# Nanobody swaps against a PPOX class F420-dependent oxidoreductase

The target, a PPOX class F420-dependent oxidoreductase from an Actinomycetes bacterium: MTASSALDVLGSAKYISLTTYRKDGTAVATPVWLVRRGDALIVITDPNSGKAKRLRTNPAVLASPCDMRGRVKPGAVSAPGLVRMQDTVETAASMDAITRKYGLMGRILTKMNERKARKAGTGDAGHLGLAITLTGAKS

The starting nanobody, numbered sequentially along its chain: QVQLQESGGGLVQPGGSLRLSCAASGDVSSIAFMGWYRQSPGKQRELVATITSDGVTNHVYSVKGRFTISRENAKNAWYLQMNSLKPEDTGVYYCHAILDTGRQSWGQGTQVTVSS

In silico complex, binder last:
Amino acid sequence: MTASSALDVLGSAKYISLTTYRKDGTAVATPVWLVRRGDALIVITDPNSGKAKRLRTNPAVLASPCDMRGRVKPGAVSAPGLVRMQDTVETAASMDAITRKYGLMGRILTKMNERKARKAGTGDAGHLGLAITLTGAKS
Amino acid sequence: QVQLQESGGGLVQPGGSLRLSCAASGDVSSIAFMGWYRQSPGKQRELVATITSDGVTNHVYSVKGRFTISRENAKNAWYLQMNSLKPEDTGVYYCHAILDTGRQSWGQGTQVTVSS
């Protein structure tokens, strides 16, 4: 499967299992929402999450379509990628796209993250866009 | 399956250099990411550097400017050039691969000792 085909499959998914890696190499897979923006898949996360901390050390990820609980069917696409952390302007645009894709639940998640950020006093909006560029699809 | 074999470790004085090599065999076309990890005495294994199948590298802060990961496509081999070695770099260095399936493969490790 080419990078373009993997991007189409993953971009159409309601959830992907996003695998990130701890310092010792341990894989951590979590189900996440996503939206396709151009040649990238965008995931919104809390900038203080474990996922964000891991990606600052190791930007490598694997992505597969999954259900709400993160279960991946046998034979599902598994696509490697690299994460770039979006700036504030890019993140805001990505938040709009996520809200349009997921409707009411997207608005709820957005407000929850903003409330968390205000309580923590971190000075951020509680959102960080992760732009995933798929790699290794040049088979 | 992918099998990994490290070489190039040894004893070196502070400020010296070593080049670690990793030879990969088996289904090498399935490798999505290569990495080098190290385990210092009394510590947990930690990432040192990664390289993608497309050649994009990443190095952890503590080794930036001193270590360089690289690959040689023709030989299915990856390297860690270690310069300006410090006693803190002492440990067992492991070659590591993440396959496009998500499976991980580890080498057996090679000892690097930086001592006066």

Every structure and outcome here is a computed prediction, and none comes from measurement.

## Trial 1: S53L

Q: The binder's S53, in CDR2, only grazes target G136. Where does the S53L variant land relative to the starting design?

A: Above it in the predictions, so it becomes the incumbent. Leucine also just grazes G136. It offers more nonpolar surface beside this target loop, but the contacts do not explain the gain.

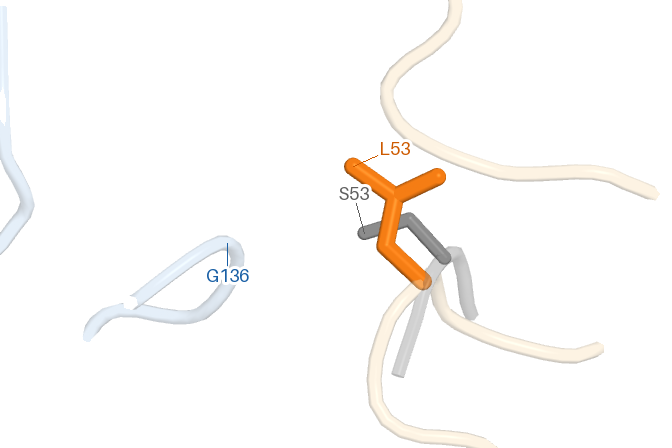
S53L near target G136, with the old side chain gray, the new one orange and target residues blue, as in all close-ups. These views use one predicted model apiece and draw its polar contacts as dashes; the description keeps to bonds found in a majority of the models.

## Trial 2: F33L

Q: The binder's F33, in CDR1, rests against target A60 and P80. What would you expect from F33L?

A: Expect much weaker binding, with no reliable pose in the model. Leucine stays hydrophobic, but probably cannot cover these strand residues as a flat ring does. The incumbent stays.

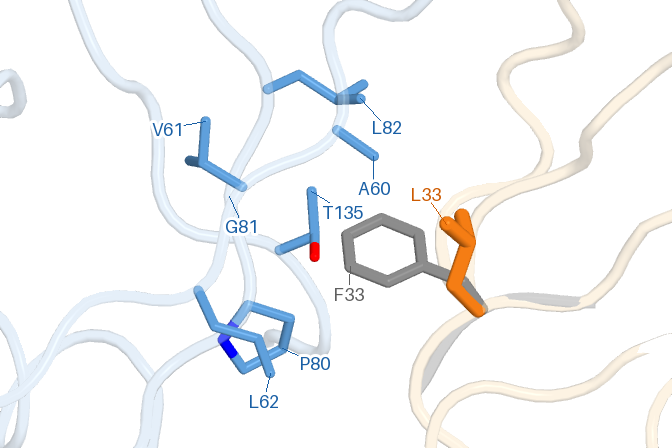
F33L overlaid on the incumbent's pose, near target A60, L62, P80 and L82.

## Trial 3: D54N

Q: In CDR2, the binder's D54 brushes target T135 and G136. How would D54N change the interaction?

A: It is predicted to weaken it sharply, leaving the binder's placement uncertain. Asparagine keeps the size but drops the charge, which suggests the carboxylate matters, although such faint contacts cannot show why. The swap is dropped.

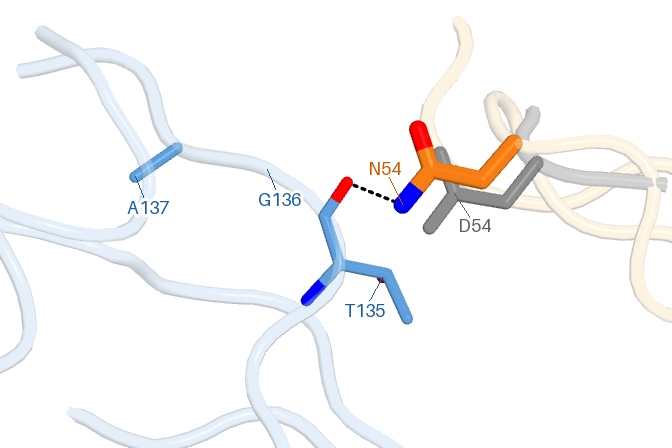
D54N beside target T135, G136 and A137.

## Trial 4: F33L and D100R

Q: The binder's F33 meets target A60 and P80, while the backbone of D100, in CDR3, hydrogen-bonds to target S78. Would F33L plus D100R improve on the incumbent?

A: No, it is predicted to be a lateral change, and neither swap is kept. The binder docks differently, with L33 against target L82 and the R100 backbone bonded to target R84. Since F33L alone fares so poorly, arginine may compensate by favoring another pose.

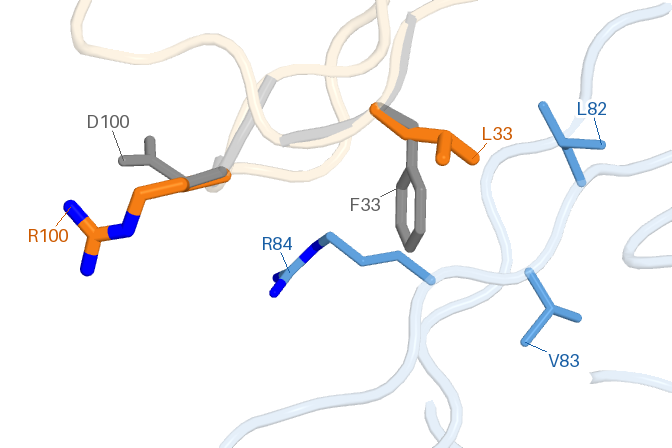
F33L and D100R near target L82, V83 and R84, with the incumbent overlaid on the new pose.

## Trial 5: V56I and I98V

Q: The binder's V56, in CDR2, leans on target L82, and its I98, in CDR3, on target Y21. After V56I and I98V, does it attach better?

A: Yes, it is predicted to attach better, and both swaps enter the incumbent. Each position keeps its partner. Binder F33 trades target P80 for Y21, while binder T52 and L53 settle against target T135 and G136, respectively. Adding a carbon at one site and removing one at the other may seat the binder more snugly, but neither swap can be credited alone.

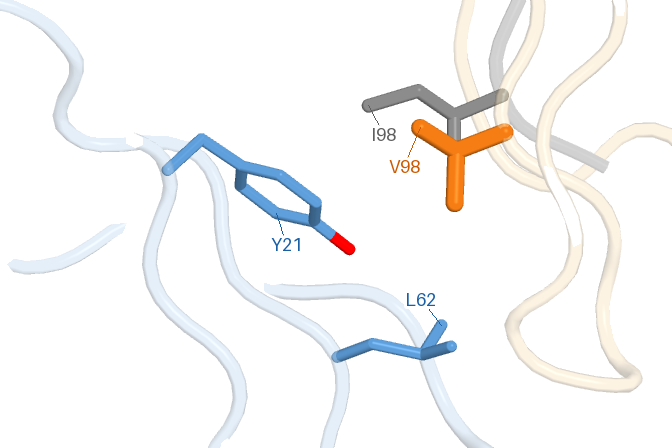
I98V beside target Y21 and L62.

## Trial 6: F33L

Q: The binder's F33 now lies against target Y21 and A60. Does F33L undermine what this incumbent does well?

A: Yes, the predicted loss is large, and no dependable pose emerges. The ring's neighbors have changed, yet leucine still seems a poor substitute for its broad face. F33 stays.

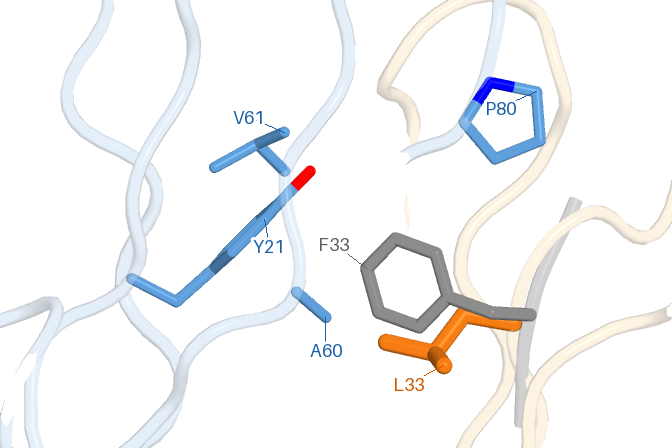
F33L overlaid on the incumbent's pose, near target Y21, A60, V61 and P80.

## Trial 7: L99V

Q: The binder's L99, in CDR3, makes only glancing contact with target L62. Where does L99V land relative to the incumbent?

A: Far below it in the predictions, so it is discarded. Valine makes the same glancing contact, which leaves the drop unexplained. Perhaps leucine supports the shape of CDR3 in a way that a shorter, beta-branched residue cannot.

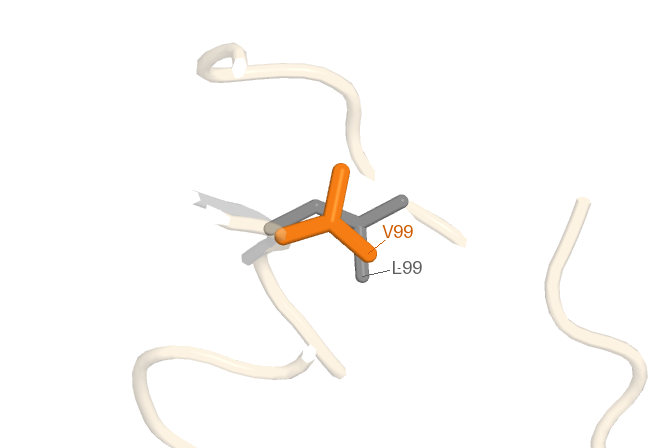
L99V, with no target residue close enough to draw.

## Trial 8: L99D

Q: What would you expect if binder L99, at the fringe of target L62, became aspartate?

A: Expect far weaker binding, so leucine stays. D99 still skims L62, but neighboring binder V98 loses target Y21. A charge in place of a hydrophobic side chain may unsettle the loop.

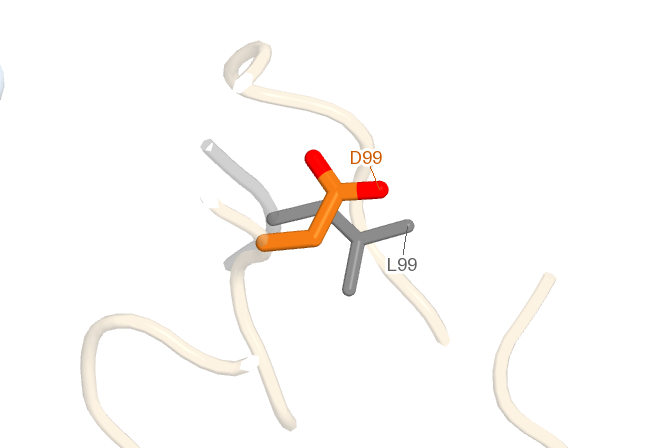
L99D, with no target residue near enough to show.

## Trial 9: D54N

Q: The binder's D54 now contacts target T135 and hydrogen-bonds to the G136 backbone. How would D54N change the interaction here?

A: It would weaken it greatly, according to the model, which finds no convincing pose. Asparagine may be a poorer partner for that backbone, but the same swap also suffers before this bond appears, so charge or CDR2 shape may matter more. D54 remains.

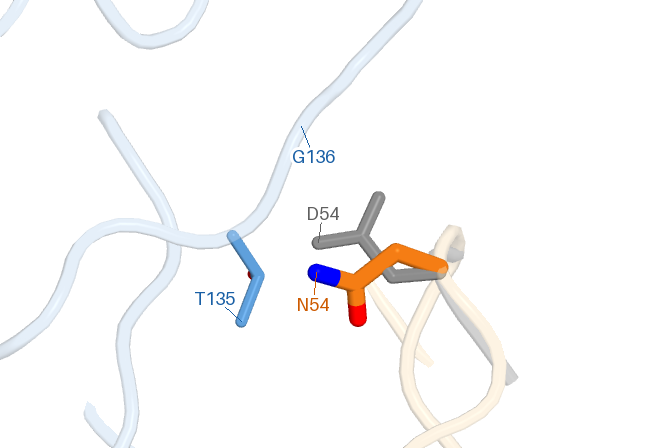
D54N overlaid on the incumbent's pose, beside target T135 and G136.

## Trial 10: I56W

Q: The binder's I56 sits against target L82. Would I56W improve on the incumbent?

A: No, it is a major predicted setback and is not kept. Tryptophan still reaches L82 but finds no new partner. This spot accepts valine and isoleucine, so it probably suits a compact aliphatic group better than a bulky ring.

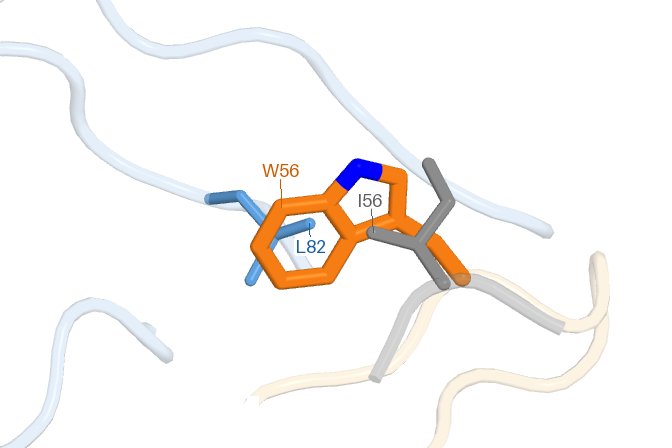
I56W next to target L82.

## Trial 11: I56L and V98Y

Q: Binder I56 and V98 touch target L82 and Y21, respectively. After I56L and V98Y, does the binder attach better?

A: No, it is predicted to attach far less well, without a trustworthy pose, and both swaps are dropped. Tyrosine may crowd Y21, and leucine branches differently from isoleucine. Either or both could be responsible.

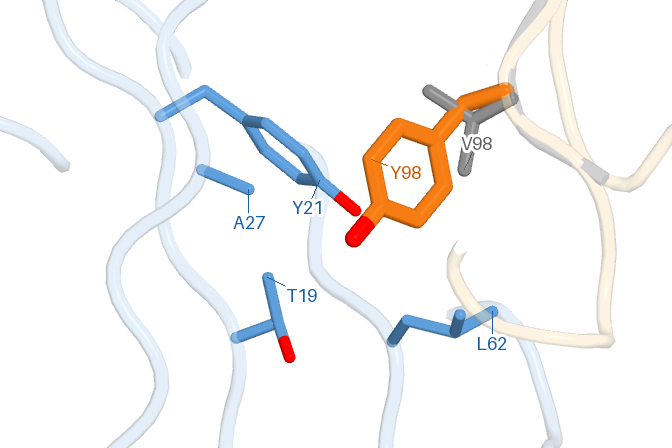
V98Y overlaid on the incumbent's pose, near target T19, Y21, A27 and L62.

## Trial 12: F33Y

Q: The binder's F33 nestles against target Y21 and A60. Does F33Y undermine the incumbent?

A: Yes, severely in the prediction, which cannot place the binder with confidence. A ring alone is evidently not enough: the added hydroxyl may lack room or a polar partner on this largely nonpolar patch. F33 stays.

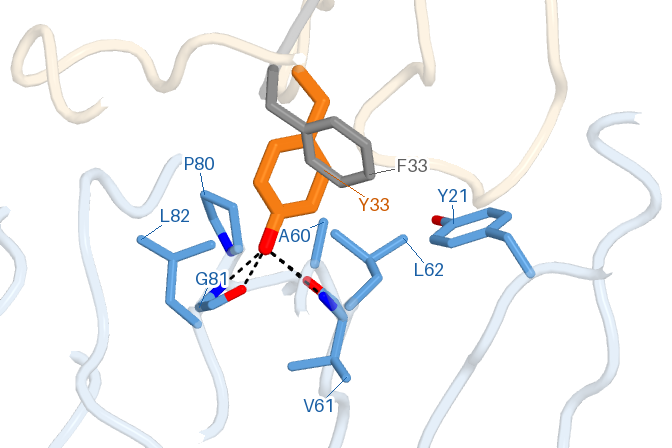
F33Y among target Y21, A60, L62, P80 and L82.

## Trial 13: L99N

Q: Binder L99 lies just within reach of target L62. Where does L99N land relative to the incumbent?

A: Far below it, with the computed pose left in doubt, so it is set aside. Neutral asparagine joins aspartate and valine, suggesting that leucine's shape and hydrophobicity both count, perhaps within the binder itself.

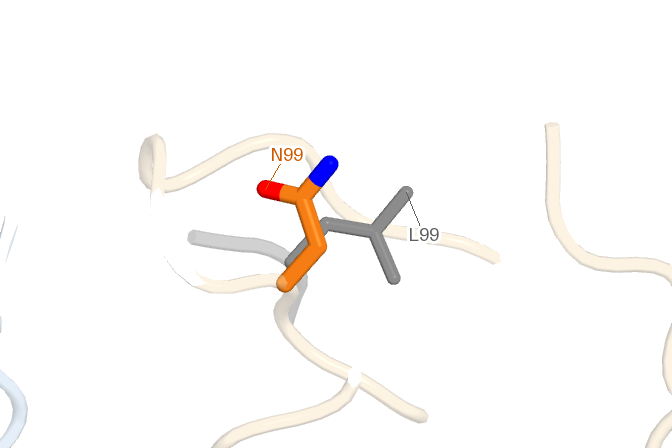
L99N overlaid on the incumbent's pose, with no target residue close enough to draw.

## Trial 14: A32I and T50Q

Q: The binder's A32, in CDR1, touches target P80, and its T50, in CDR2, grazes target N58. What would you expect from A32I with T50Q?

A: Expect much weaker binding; neither swap carries forward. I32 keeps P80, and Q50 skims target N58, P59 and A60. Binder F33 regains P80, but both it and V98 lose target Y21. The extra bulk may push the binder off that tyrosine, though the two effects cannot be separated.

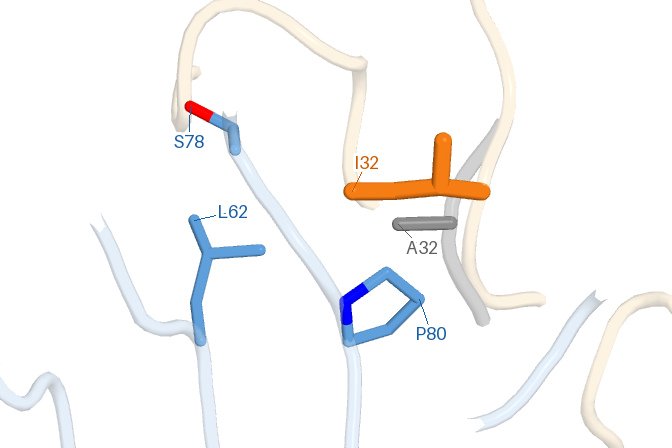
A32I near target L62, S78 and P80.

## Trial 15: D100Y

Q: The binder's D100 holds target S78 through a backbone hydrogen bond. How would D100Y change the interaction?

A: It is predicted to strengthen it, and the variant becomes the incumbent. The backbone bond survives, and tyrosine now lies against target S78, P80, A137 and K138. That broader contact plausibly outweighs binder D54 losing its contact with target T135 and its bond to G136.

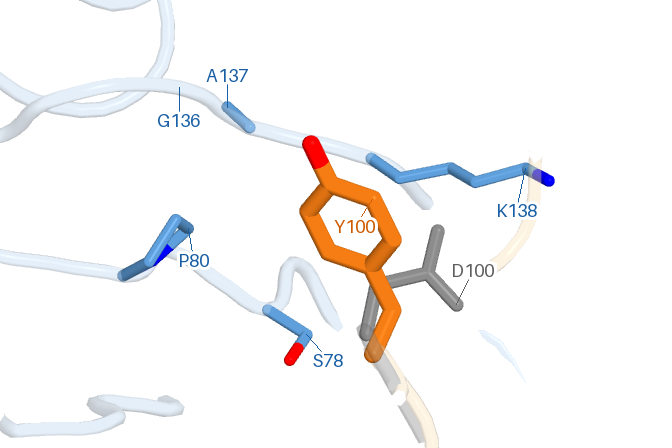
D100Y among target S78, P80, G136, A137 and K138.

## Trial 16: A32Y

Q: Binder A32 presents its methyl group to target P80. Would A32Y improve on the incumbent?

A: No, the model predicts a large setback and settles on no clear pose. There is probably too little room for a ring, consistent with the earlier pair containing A32I. Alanine stays.

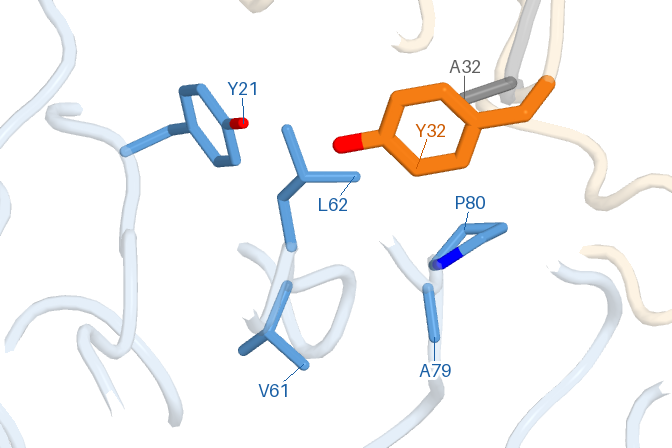
A32Y overlaid on the incumbent's pose, near target Y21, L62, A79 and P80.

## Trial 17: N58F

Q: The binder's N58, in CDR2, rests against target P59. After N58F, does the binder attach better?

A: No, predicted binding is about as before, and the incumbent stands. F58 keeps P59 and adds T57 in a target helix, while binder F33 regains target P80. This site seems to have room for a ring without rewarding it.

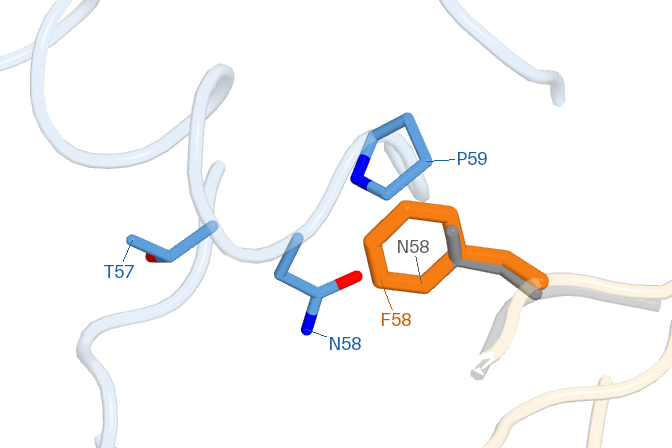
Binder swap N58F beside target T57, N58 and P59.

## Trial 18: F33M and N58W

Q: Binder F33 contacts target Y21 and A60, and binder N58 contacts target P59. Does F33M with N58W undermine the incumbent?

A: Yes, predicted binding is weaker, and the pair is dropped. M33 touches A60 and P80 but not Y21, and W58 touches T57 and P59. In the framework, binder Y37 gains a hydrogen bond to target N58, and binder R45 comes against target D24. Losing the F33 ring is a plausible cause, but neither swap is tested alone.

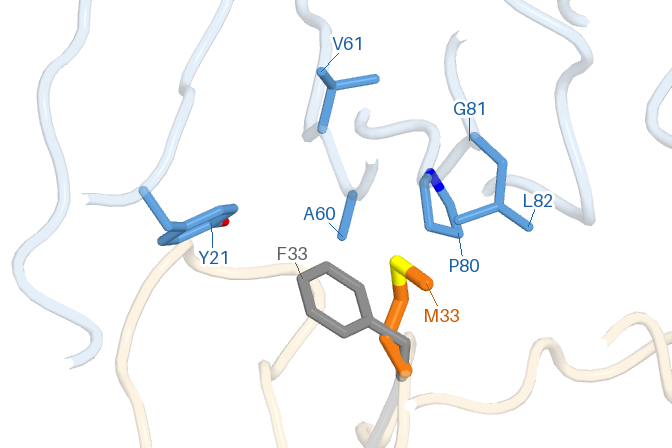
F33M near target Y21, A60, P80 and L82.

## The resulting design

The best design carries S53L, V56I, I98V and D100Y. It is predicted to bind far better than the start, with a confidently modelled interface.

Its sequence: QVQLQESGGGLVQPGGSLRLSCAASGDVSSIAFMGWYRQSPGKQRELVATITLDGITNHVYSVKGRFTISRENAKNAWYLQMNSLKPEDTGVYYCHAVLYTGRQSWGQGTQVTVSS

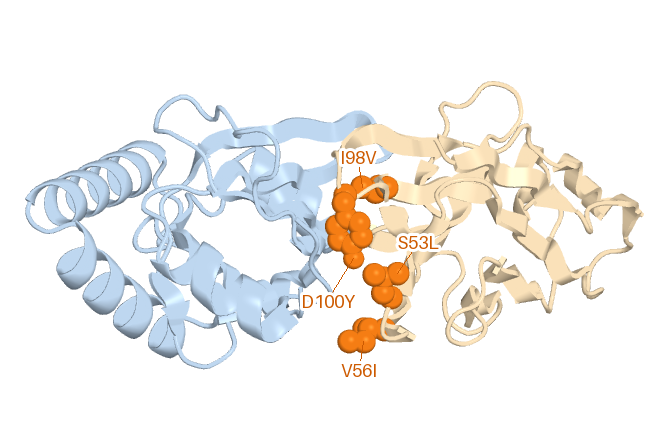
The final complex, with the target pale blue, the binder pale orange and the changed side chains as orange spheres.

## What this target wants

The predictions favor closely fitted hydrophobic side chains over the target's strands: binder F33 against Y21 and A60, a small A32 against P80, and compact, beta-branched I56 and V98 against L82 and Y21. Along the target's loops, they favor leucine at binder position 53 and tyrosine at 100, whose ring reaches A137 and K138 while its backbone holds S78.

Polar contacts frame this patch. Binder S29 hydrogen-bonds to target K138, and binder R45, L47 and Q104 to the backbone of target D24, K23 and G25, respectively. These positions go untested.

The predictions also favor keeping binder D54 and L99, despite their meager contacts, while binder position 58 tolerates phenylalanine. They argue against replacing F33, even with tyrosine, and against large rings at binder positions 32 and 56, and possibly 98.